Student: The target is an archaeal protein of the 6-pyruvoyl tetrahydropterin synthase family: MYLSIDGWKSNFTFSAGHMIPAHKKCSRLHGHTYAVHARVHGEQDKSGMIVDFAVVKDAMRKIVDELDHRVLLPKKGVVKEKNEVTIIEDGKRYVFPETDVVLIDVPSLTAENLAKYVLEKICKEIKNENISEIEIGISEGWGQDAWVSKRL

The starting nanobody, numbered sequentially along its chain, is: QVQLQESGGGLVQAGDSLRLSCAASGRISSSDWMGWFRQAPGKEREFVAASGDAELYADSVKGRFTISRNNAKNTVYLQMNSLKPEDTAVYYCVAFRFTGKMTTAEVEENGYWGQGTQVTVSS

Co-folded model of the target and the binder:
Amino acid sequence: MYLSIDGWKSNFTFSAGHMIPAHKKCSRLHGHTYAVHARVHGEQDKSGMIVDFAVVKDAMRKIVDELDHRVLLPKKGVVKEKNEVTIIEDGKRYVFPETDVVLIDVPSLTAENLAKYVLEKICKEIKNENISEIEIGISEGWGQDAWVSKRL
Amino acid sequence: QVQLQESGGGLVQAGDSLRLSCAASGRISSSDWMGWFRQAPGKEREFVAASGDAELYADSVKGRFTISRNNAKNTVYLQMNSLKPEDTAVYYCVAFRFTGKMTTAEVEENGYWGQGTQVTVSS
Repeated sequence: MYLSIDGWKSNFTFSAGHMIPAHKKCSRLHGHTYAVHARVHGEQDKSGMIVDFAVVKDAMRKIVDELDHRVLLPKKGVVKEKNEVTIIEDGKRYVFPETDVVLIDVPSLTAENLAKYVLEKICKEIKNENISEIEIGISEGWGQDAWVSKRL
Repeated sequence: QVQLQESGGGLVQAGDSLRLSCAASGRISSSDWMGWFRQAPGKEREFVAASGDAELYADSVKGRFTISRNNAKNTVYLQMNSLKPEDTAVYYCVAFRFTGKMTTAEVEENGYWGQGTQVTVSS
């Protein structure tokens, strides 16, 4: 049995900017409205739930709120100085206020890598012996979802 | 008192799609669950999917079946894609207060059953 959360329907969405190194269009600063989806697999416990649904939704809300209205950058390859974050991409210099940026420990901010980051954060927040697998999906608007999973 | 009316069953070939609908007469709270169980010949009724304050699925239908709900119409839908002969069953609409488990007994104690609609998938 698995619990399914559609991020569009349940309003687990956020707006963020990013850039993808060495990509034609995507190496420019641009943004999406993202949705975060989840599937939590397992068996019902004595309370009749795989996991408390509120715990999953609270974890998703926390992550969405942390990413919302931010510029997402790789943790490596930036220079932090005097409340600013600097990155050089395709010979262009970008400087952001530190408070506008979230640094993420991934090689690049593709939908798949963002999904991996979210999956790791969700797995730390949701600990239940009845859970066998967690899947996280990231949508960059309408059409394509990137899905990642972890067996527990 | 709630009455459930199912529609959309039929005979199809393997790989086809069907969409089941179930309309509830009477008032259903937004906290009530609506969903589907099925019973194949000679087998016990088994859980398929349900929608309430979350969505739950049997592992056997992952990636093939999608539940959706229109609360304004008190209607639940089951989109069944990539149908297999193993999906052949009577599909029962259910409406119930979820108290812990997705079992036939739980729904019998806390809810309502439709009369069922036959889905037959030929090879």

Tutor: All structures and binding outcomes here are computed, and none is measured.

Student: The first design edits the binder's CDR2, Y to P at position 57. Y57 lies against target Y2 and S4 and shares a backbone hydrogen bond with Y2. Can this be regarded as beneficial?

Tutor: No, it is predicted to be highly detrimental, and no reliable pose emerges. Proline lacks a backbone NH and restricts the chain, which probably disrupts pairing with the target's strand.

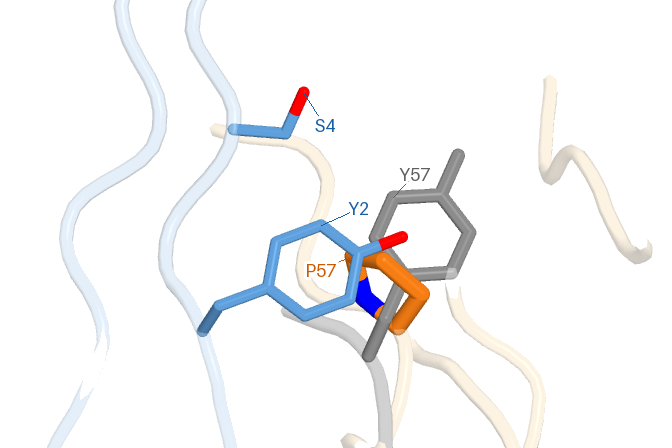
Y to P at position 57, overlaid on the parent's pose near target Y2 and S4, with the old side chain gray, the new one orange and target residues blue. Throughout, dashed lines are the polar contacts of just the one model drawn; the text counts only contacts that most of the models share.

Student: Take two CDR3 edits, F to S at position 98 and G to Y at position 100. F98 rests on target M49, and G100 makes a backbone hydrogen bond with target G48. Rate the pair: helps, hurts or neutral?

Tutor: It hurts predicted binding. S98 has no consistent contact, Y100 only grazes target V51, D52 and F53, and binder K62 loses its salt bridge to target E135. Either edit could be responsible.

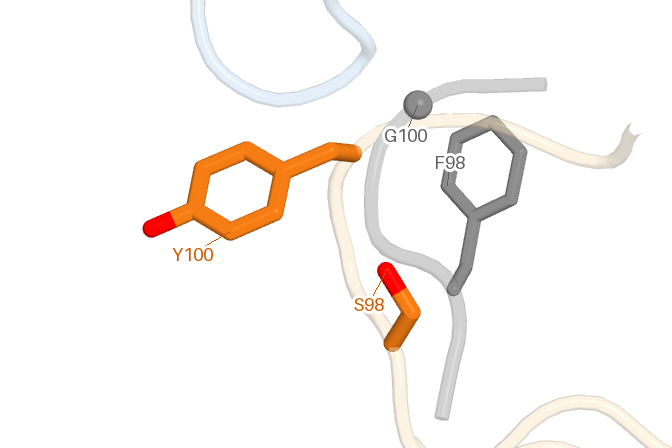
F to S at position 98 and G to Y at position 100, with the parent overlaid on the new pose.

Student: What about Y to W at position 57, where the tyrosine touches target Y2 and S4? Does this design bind less well than the parent?

Tutor: No, it is predicted to bind better and becomes the parent. W57 keeps the backbone bond and packing with Y2, though not the S4 contact. Its broader ring may cover Y2 more effectively.

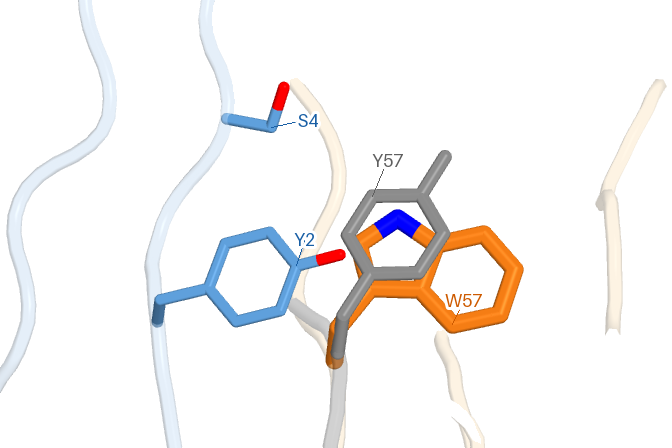
Y to W at position 57, beside target Y2 and S4.

Student: Binder D59, in CDR2, hydrogen-bonds to the backbone of target M1. Is D to E at position 59 harmful or helpful?

Tutor: Helpful in the model, so it carries forward too. E59 lies against M1 and hydrogen-bonds to target H41, which the extra methylene probably brings within reach. The gain comes despite binder K62 now sitting near the like-charged target R39.

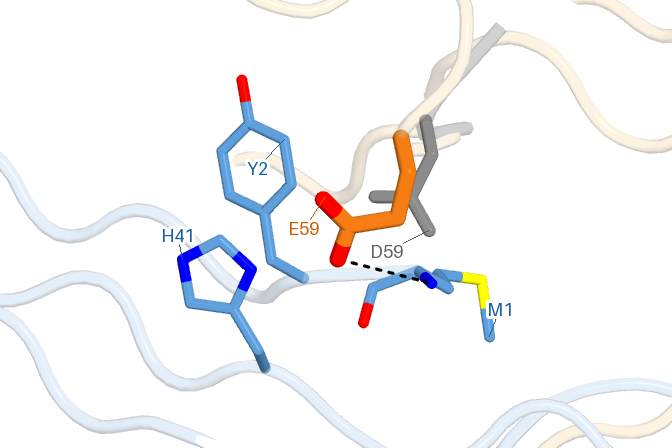
D to E at position 59, with target M1, Y2 and H41.

Student: In this parent, binder F98 rests on target F53. Is F to G at position 98 bad news?

Tutor: Yes, bad news for predicted binding. G98 has no lasting contact, and the pose moves. New polar contacts with target K9 and Q44 apparently cannot make up for the missing aromatic ring.

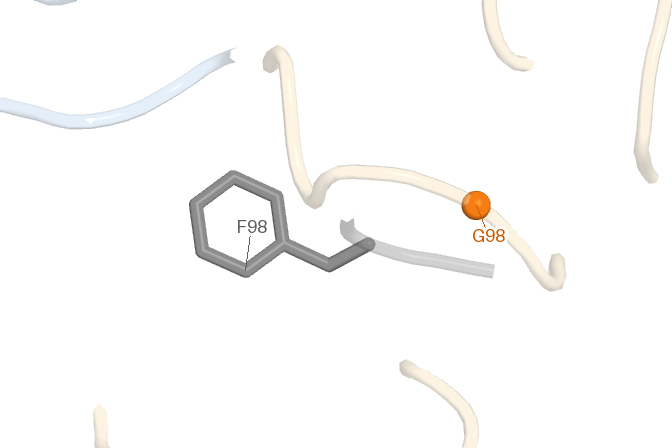
F to G at position 98, with the parent overlaid on the new pose.

Student: Consider E to R at position 55, in CDR2, with F to Y at position 98. E55 pairs its backbone with target S4, and F98 touches target F53. Tell me plainly whether this helps or harms.

Tutor: It harms predicted binding greatly, leaving no trustworthy pose. Arginine might be repelled by target K9, or the tyrosine hydroxyl might suit a nonpolar patch poorly, but this design cannot separate the two.

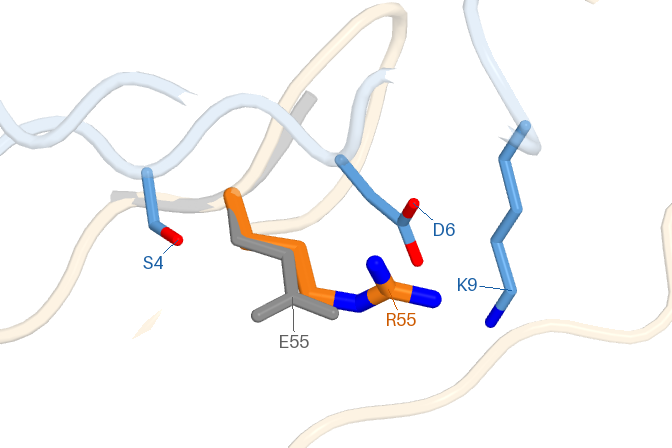
E to R at position 55, near target S4, D6 and K9.

Student: Binder M102, in CDR3, touches target M1. Can M to V at position 102 be regarded as beneficial?

Tutor: No, it is predicted to be inconsequential, and the parent stays. In a shifted pose, V102 still touches M1 and adds a backbone hydrogen bond to target Q44, while binder T103 leaves target S47. Methionine's length seems dispensable.

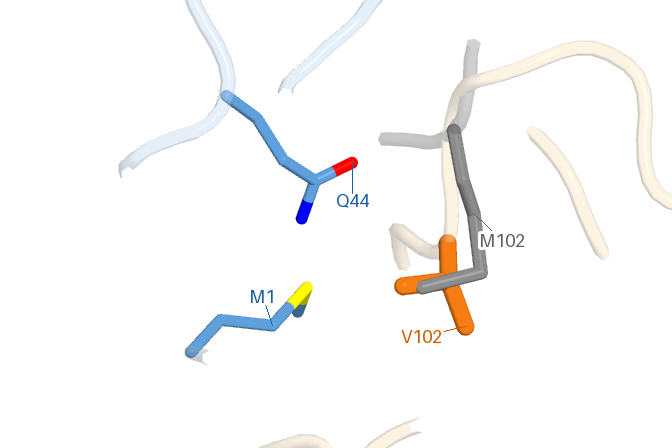
M to V at position 102, with the parent overlaid on the new pose near target M1 and Q44.

Student: Binder D53, in CDR2, sits against target F53. How do you rate D to L at position 53?

Tutor: It hurts, by the prediction. L53 still meets F53, but binder M102 loses target M1. Target K57 is close by, so a negative charge may be worth more here than a nonpolar side chain.

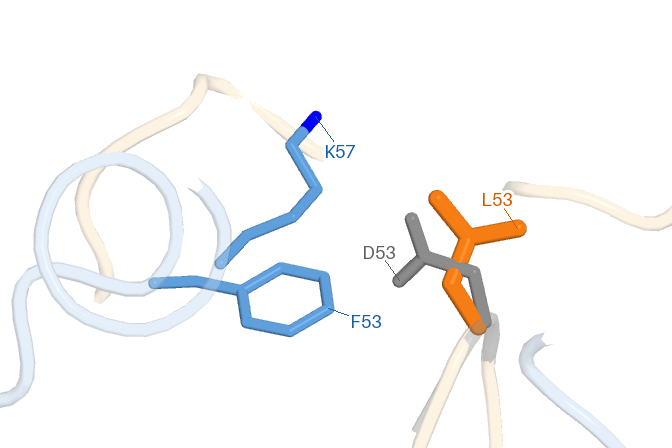
D to L at position 53, near target F53 and K57.

Student: Binder A58, in CDR2, only brushes target M1 and Y2. With A to T at position 58, does the design bind less well?

Tutor: No, it is expected to bind about as well, and the parent stays. T58 brushes the same residues, suggesting room for a small addition but nothing to gain from it.

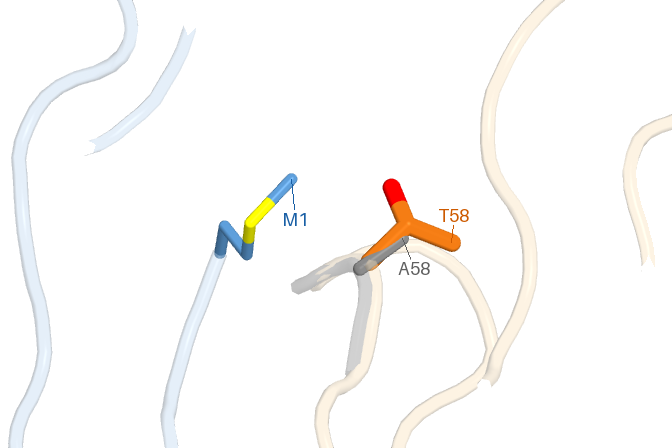
A to T at position 58, beside target M1.

Student: Is E to D at position 55 harmful or helpful, given the backbone bond between binder E55 and target S4?

Tutor: Very harmful in the prediction. D55 keeps that bond, so the contacts do not explain the drop. Aspartate generally favors strand conformations less than glutamate does, which is one possible cause.

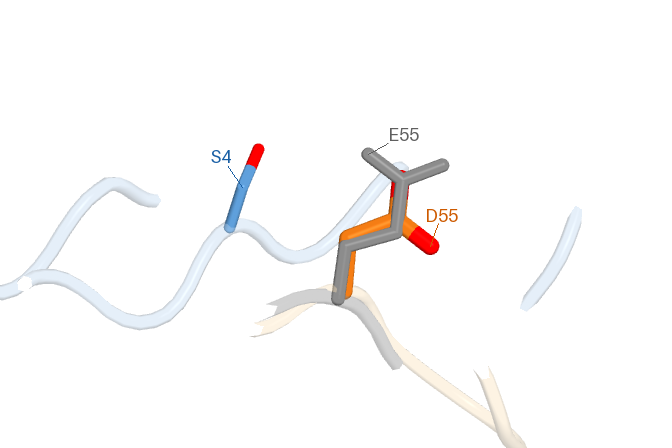
E to D at position 55, beside target S4.

Student: Binder T103, in CDR3, leans on target S47. Is T to S at position 103 bad news?

Tutor: No, the prediction is neither good nor bad, so the edit is not kept. S103 only skims target S47 and G48, and binder D53 gains a backbone hydrogen bond to target S10. The lost methyl group seems to matter little.

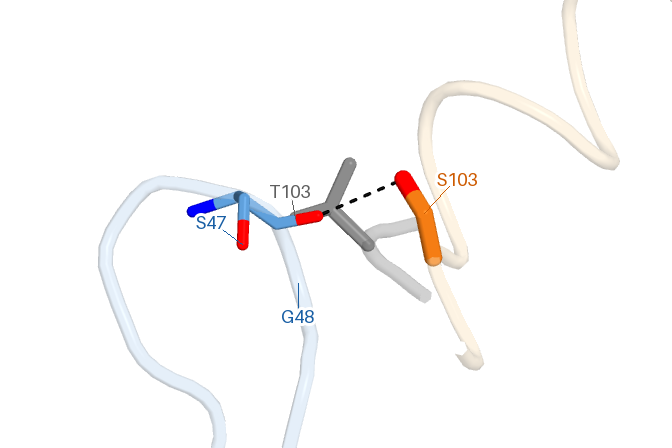
T to S at position 103, near target S47 and G48.

Student: Tell me whether A to W at position 58 helps or harms, where the alanine hardly reaches target M1 and Y2.

Tutor: It harms predicted binding severely, although W58 now presses against M1. Since threonine is tolerated, the large ring may strain the fit between its neighbors W57 and E59.

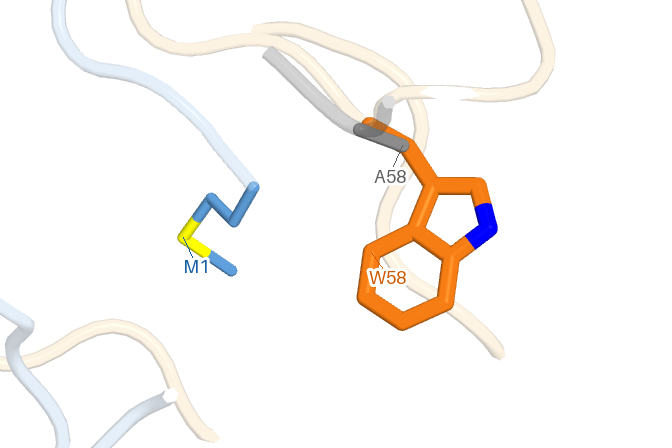
A to W at position 58, beside target M1.

Student: Binder E59 touches target M1 and hydrogen-bonds to target H41. Can E to I at position 59 be regarded as beneficial?

Tutor: No, it is computed to be detrimental. I59 meets target Y2 instead and cannot make the H41 bond, while binder M102 loses M1. Alongside the aspartate result, this suggests that both reach and a polar tip matter.

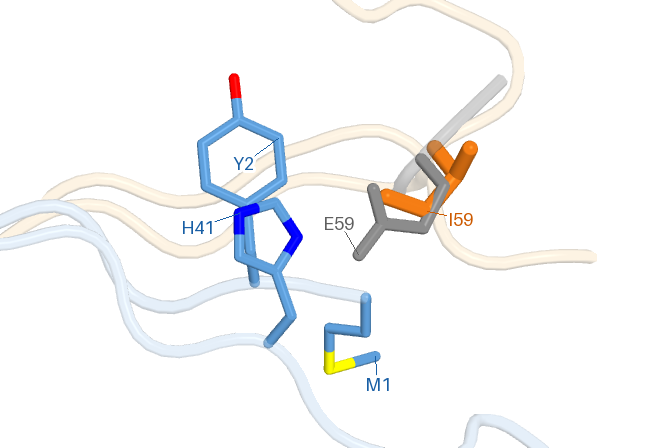
E to I at position 59, with target M1, Y2 and H41.

Student: Binder G100 now just skims target V51, D52 and F53. Rate G to Y at position 100 on its own.

Tutor: It hurts predicted binding. Y100 settles against D52, but binder M102 again comes off target M1. Glycine's small size or flexibility may help CDR3 sit properly.

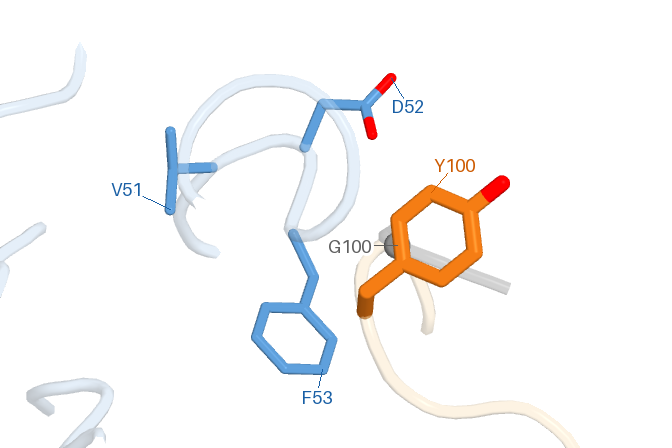
G to Y at position 100, near target V51, D52 and F53.

Student: Take A to L at position 54, in CDR2, with M to V at position 102. A54 touches target F53, and M102 touches target M1. Does this design bind less well than the parent?

Tutor: No, the model has it binding better, and it becomes the parent. The pose shifts, and L54 nestles among target L3, I5, F53 and K57. Binder L56 regains F53, while V102 gives up M1 and makes a backbone hydrogen bond to target Q44. The valine edit alone is neutral, so leucine filling a largely hydrophobic patch is the likelier cause.

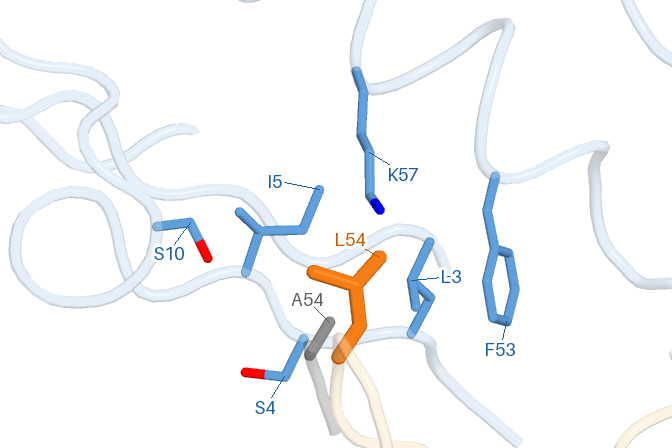
A to L at position 54, among target L3, S4, I5, S10, F53 and K57.

Student: Binder W33, in CDR1, lies on target F53. Is W to N at position 33 harmful or helpful?

Tutor: Very harmful to the modelled complex. N33 holds no stable contact, and binder D53 loses the salt bridge it makes with target K57 in this parent. A small polar side chain probably cannot replace the ring's cover over F53.

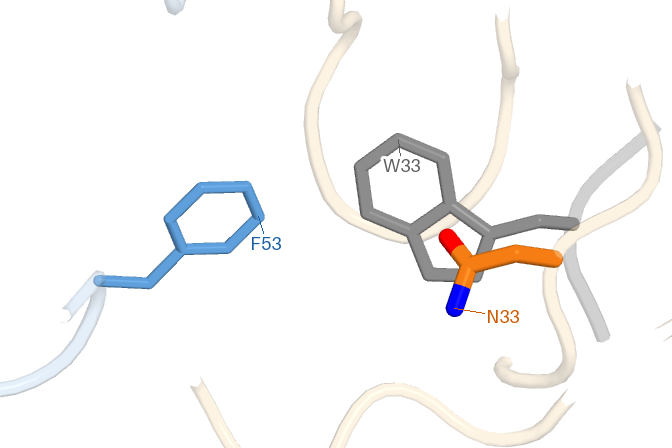
W to N at position 33, beside target F53.

Student: Which design is best overall?

Tutor: The one carrying L54, W57, E59 and V102. It has a confidently modelled interface and is predicted to bind far better than the start: QVQLQESGGGLVQAGDSLRLSCAASGRISSSDWMGWFRQAPGKEREFVAASGDLELWAESVKGRFTISRNNAKNTVYLQMNSLKPEDTAVYYCVAFRFTGKVTTAEVEENGYWGQGTQVTVSS

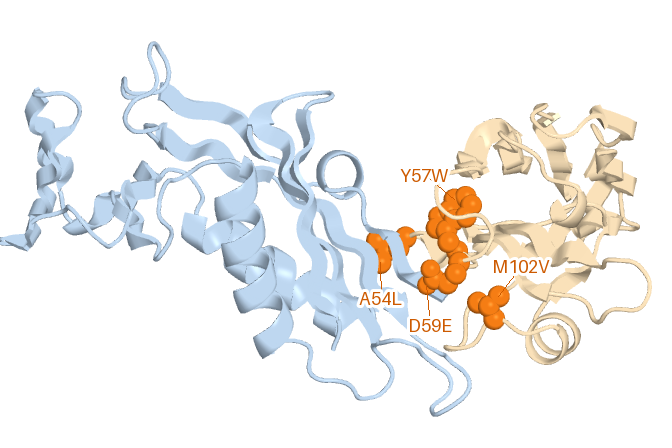
The final complex, with the target pale blue, the binder pale orange and side chains that differ from the start as orange spheres.

Student: What does this target want from a binder?

Tutor: The predictions favor backbone pairing with its first strand, through binder E55 to target S4 and binder W57 to target Y2. They also favor nonpolar cover around target F53, from the binder's aromatic W33 and F98 and its aliphatic L54 and L56, with both leucines also reaching target L3.

Around that core, they favor binder E59 for reaching target H41 and binder D53 near target K57. In the final model, the binder's framework also adds F47 against target M1 and K62 paired with target E135. Binder positions 102 and 103 tolerate the conservative edits tried.

They disfavor proline at binder position 57, aspartate at 55, leucine at 53, isoleucine at 59, bulky rings at 58 or 100, and removing the rings at 33 or 98.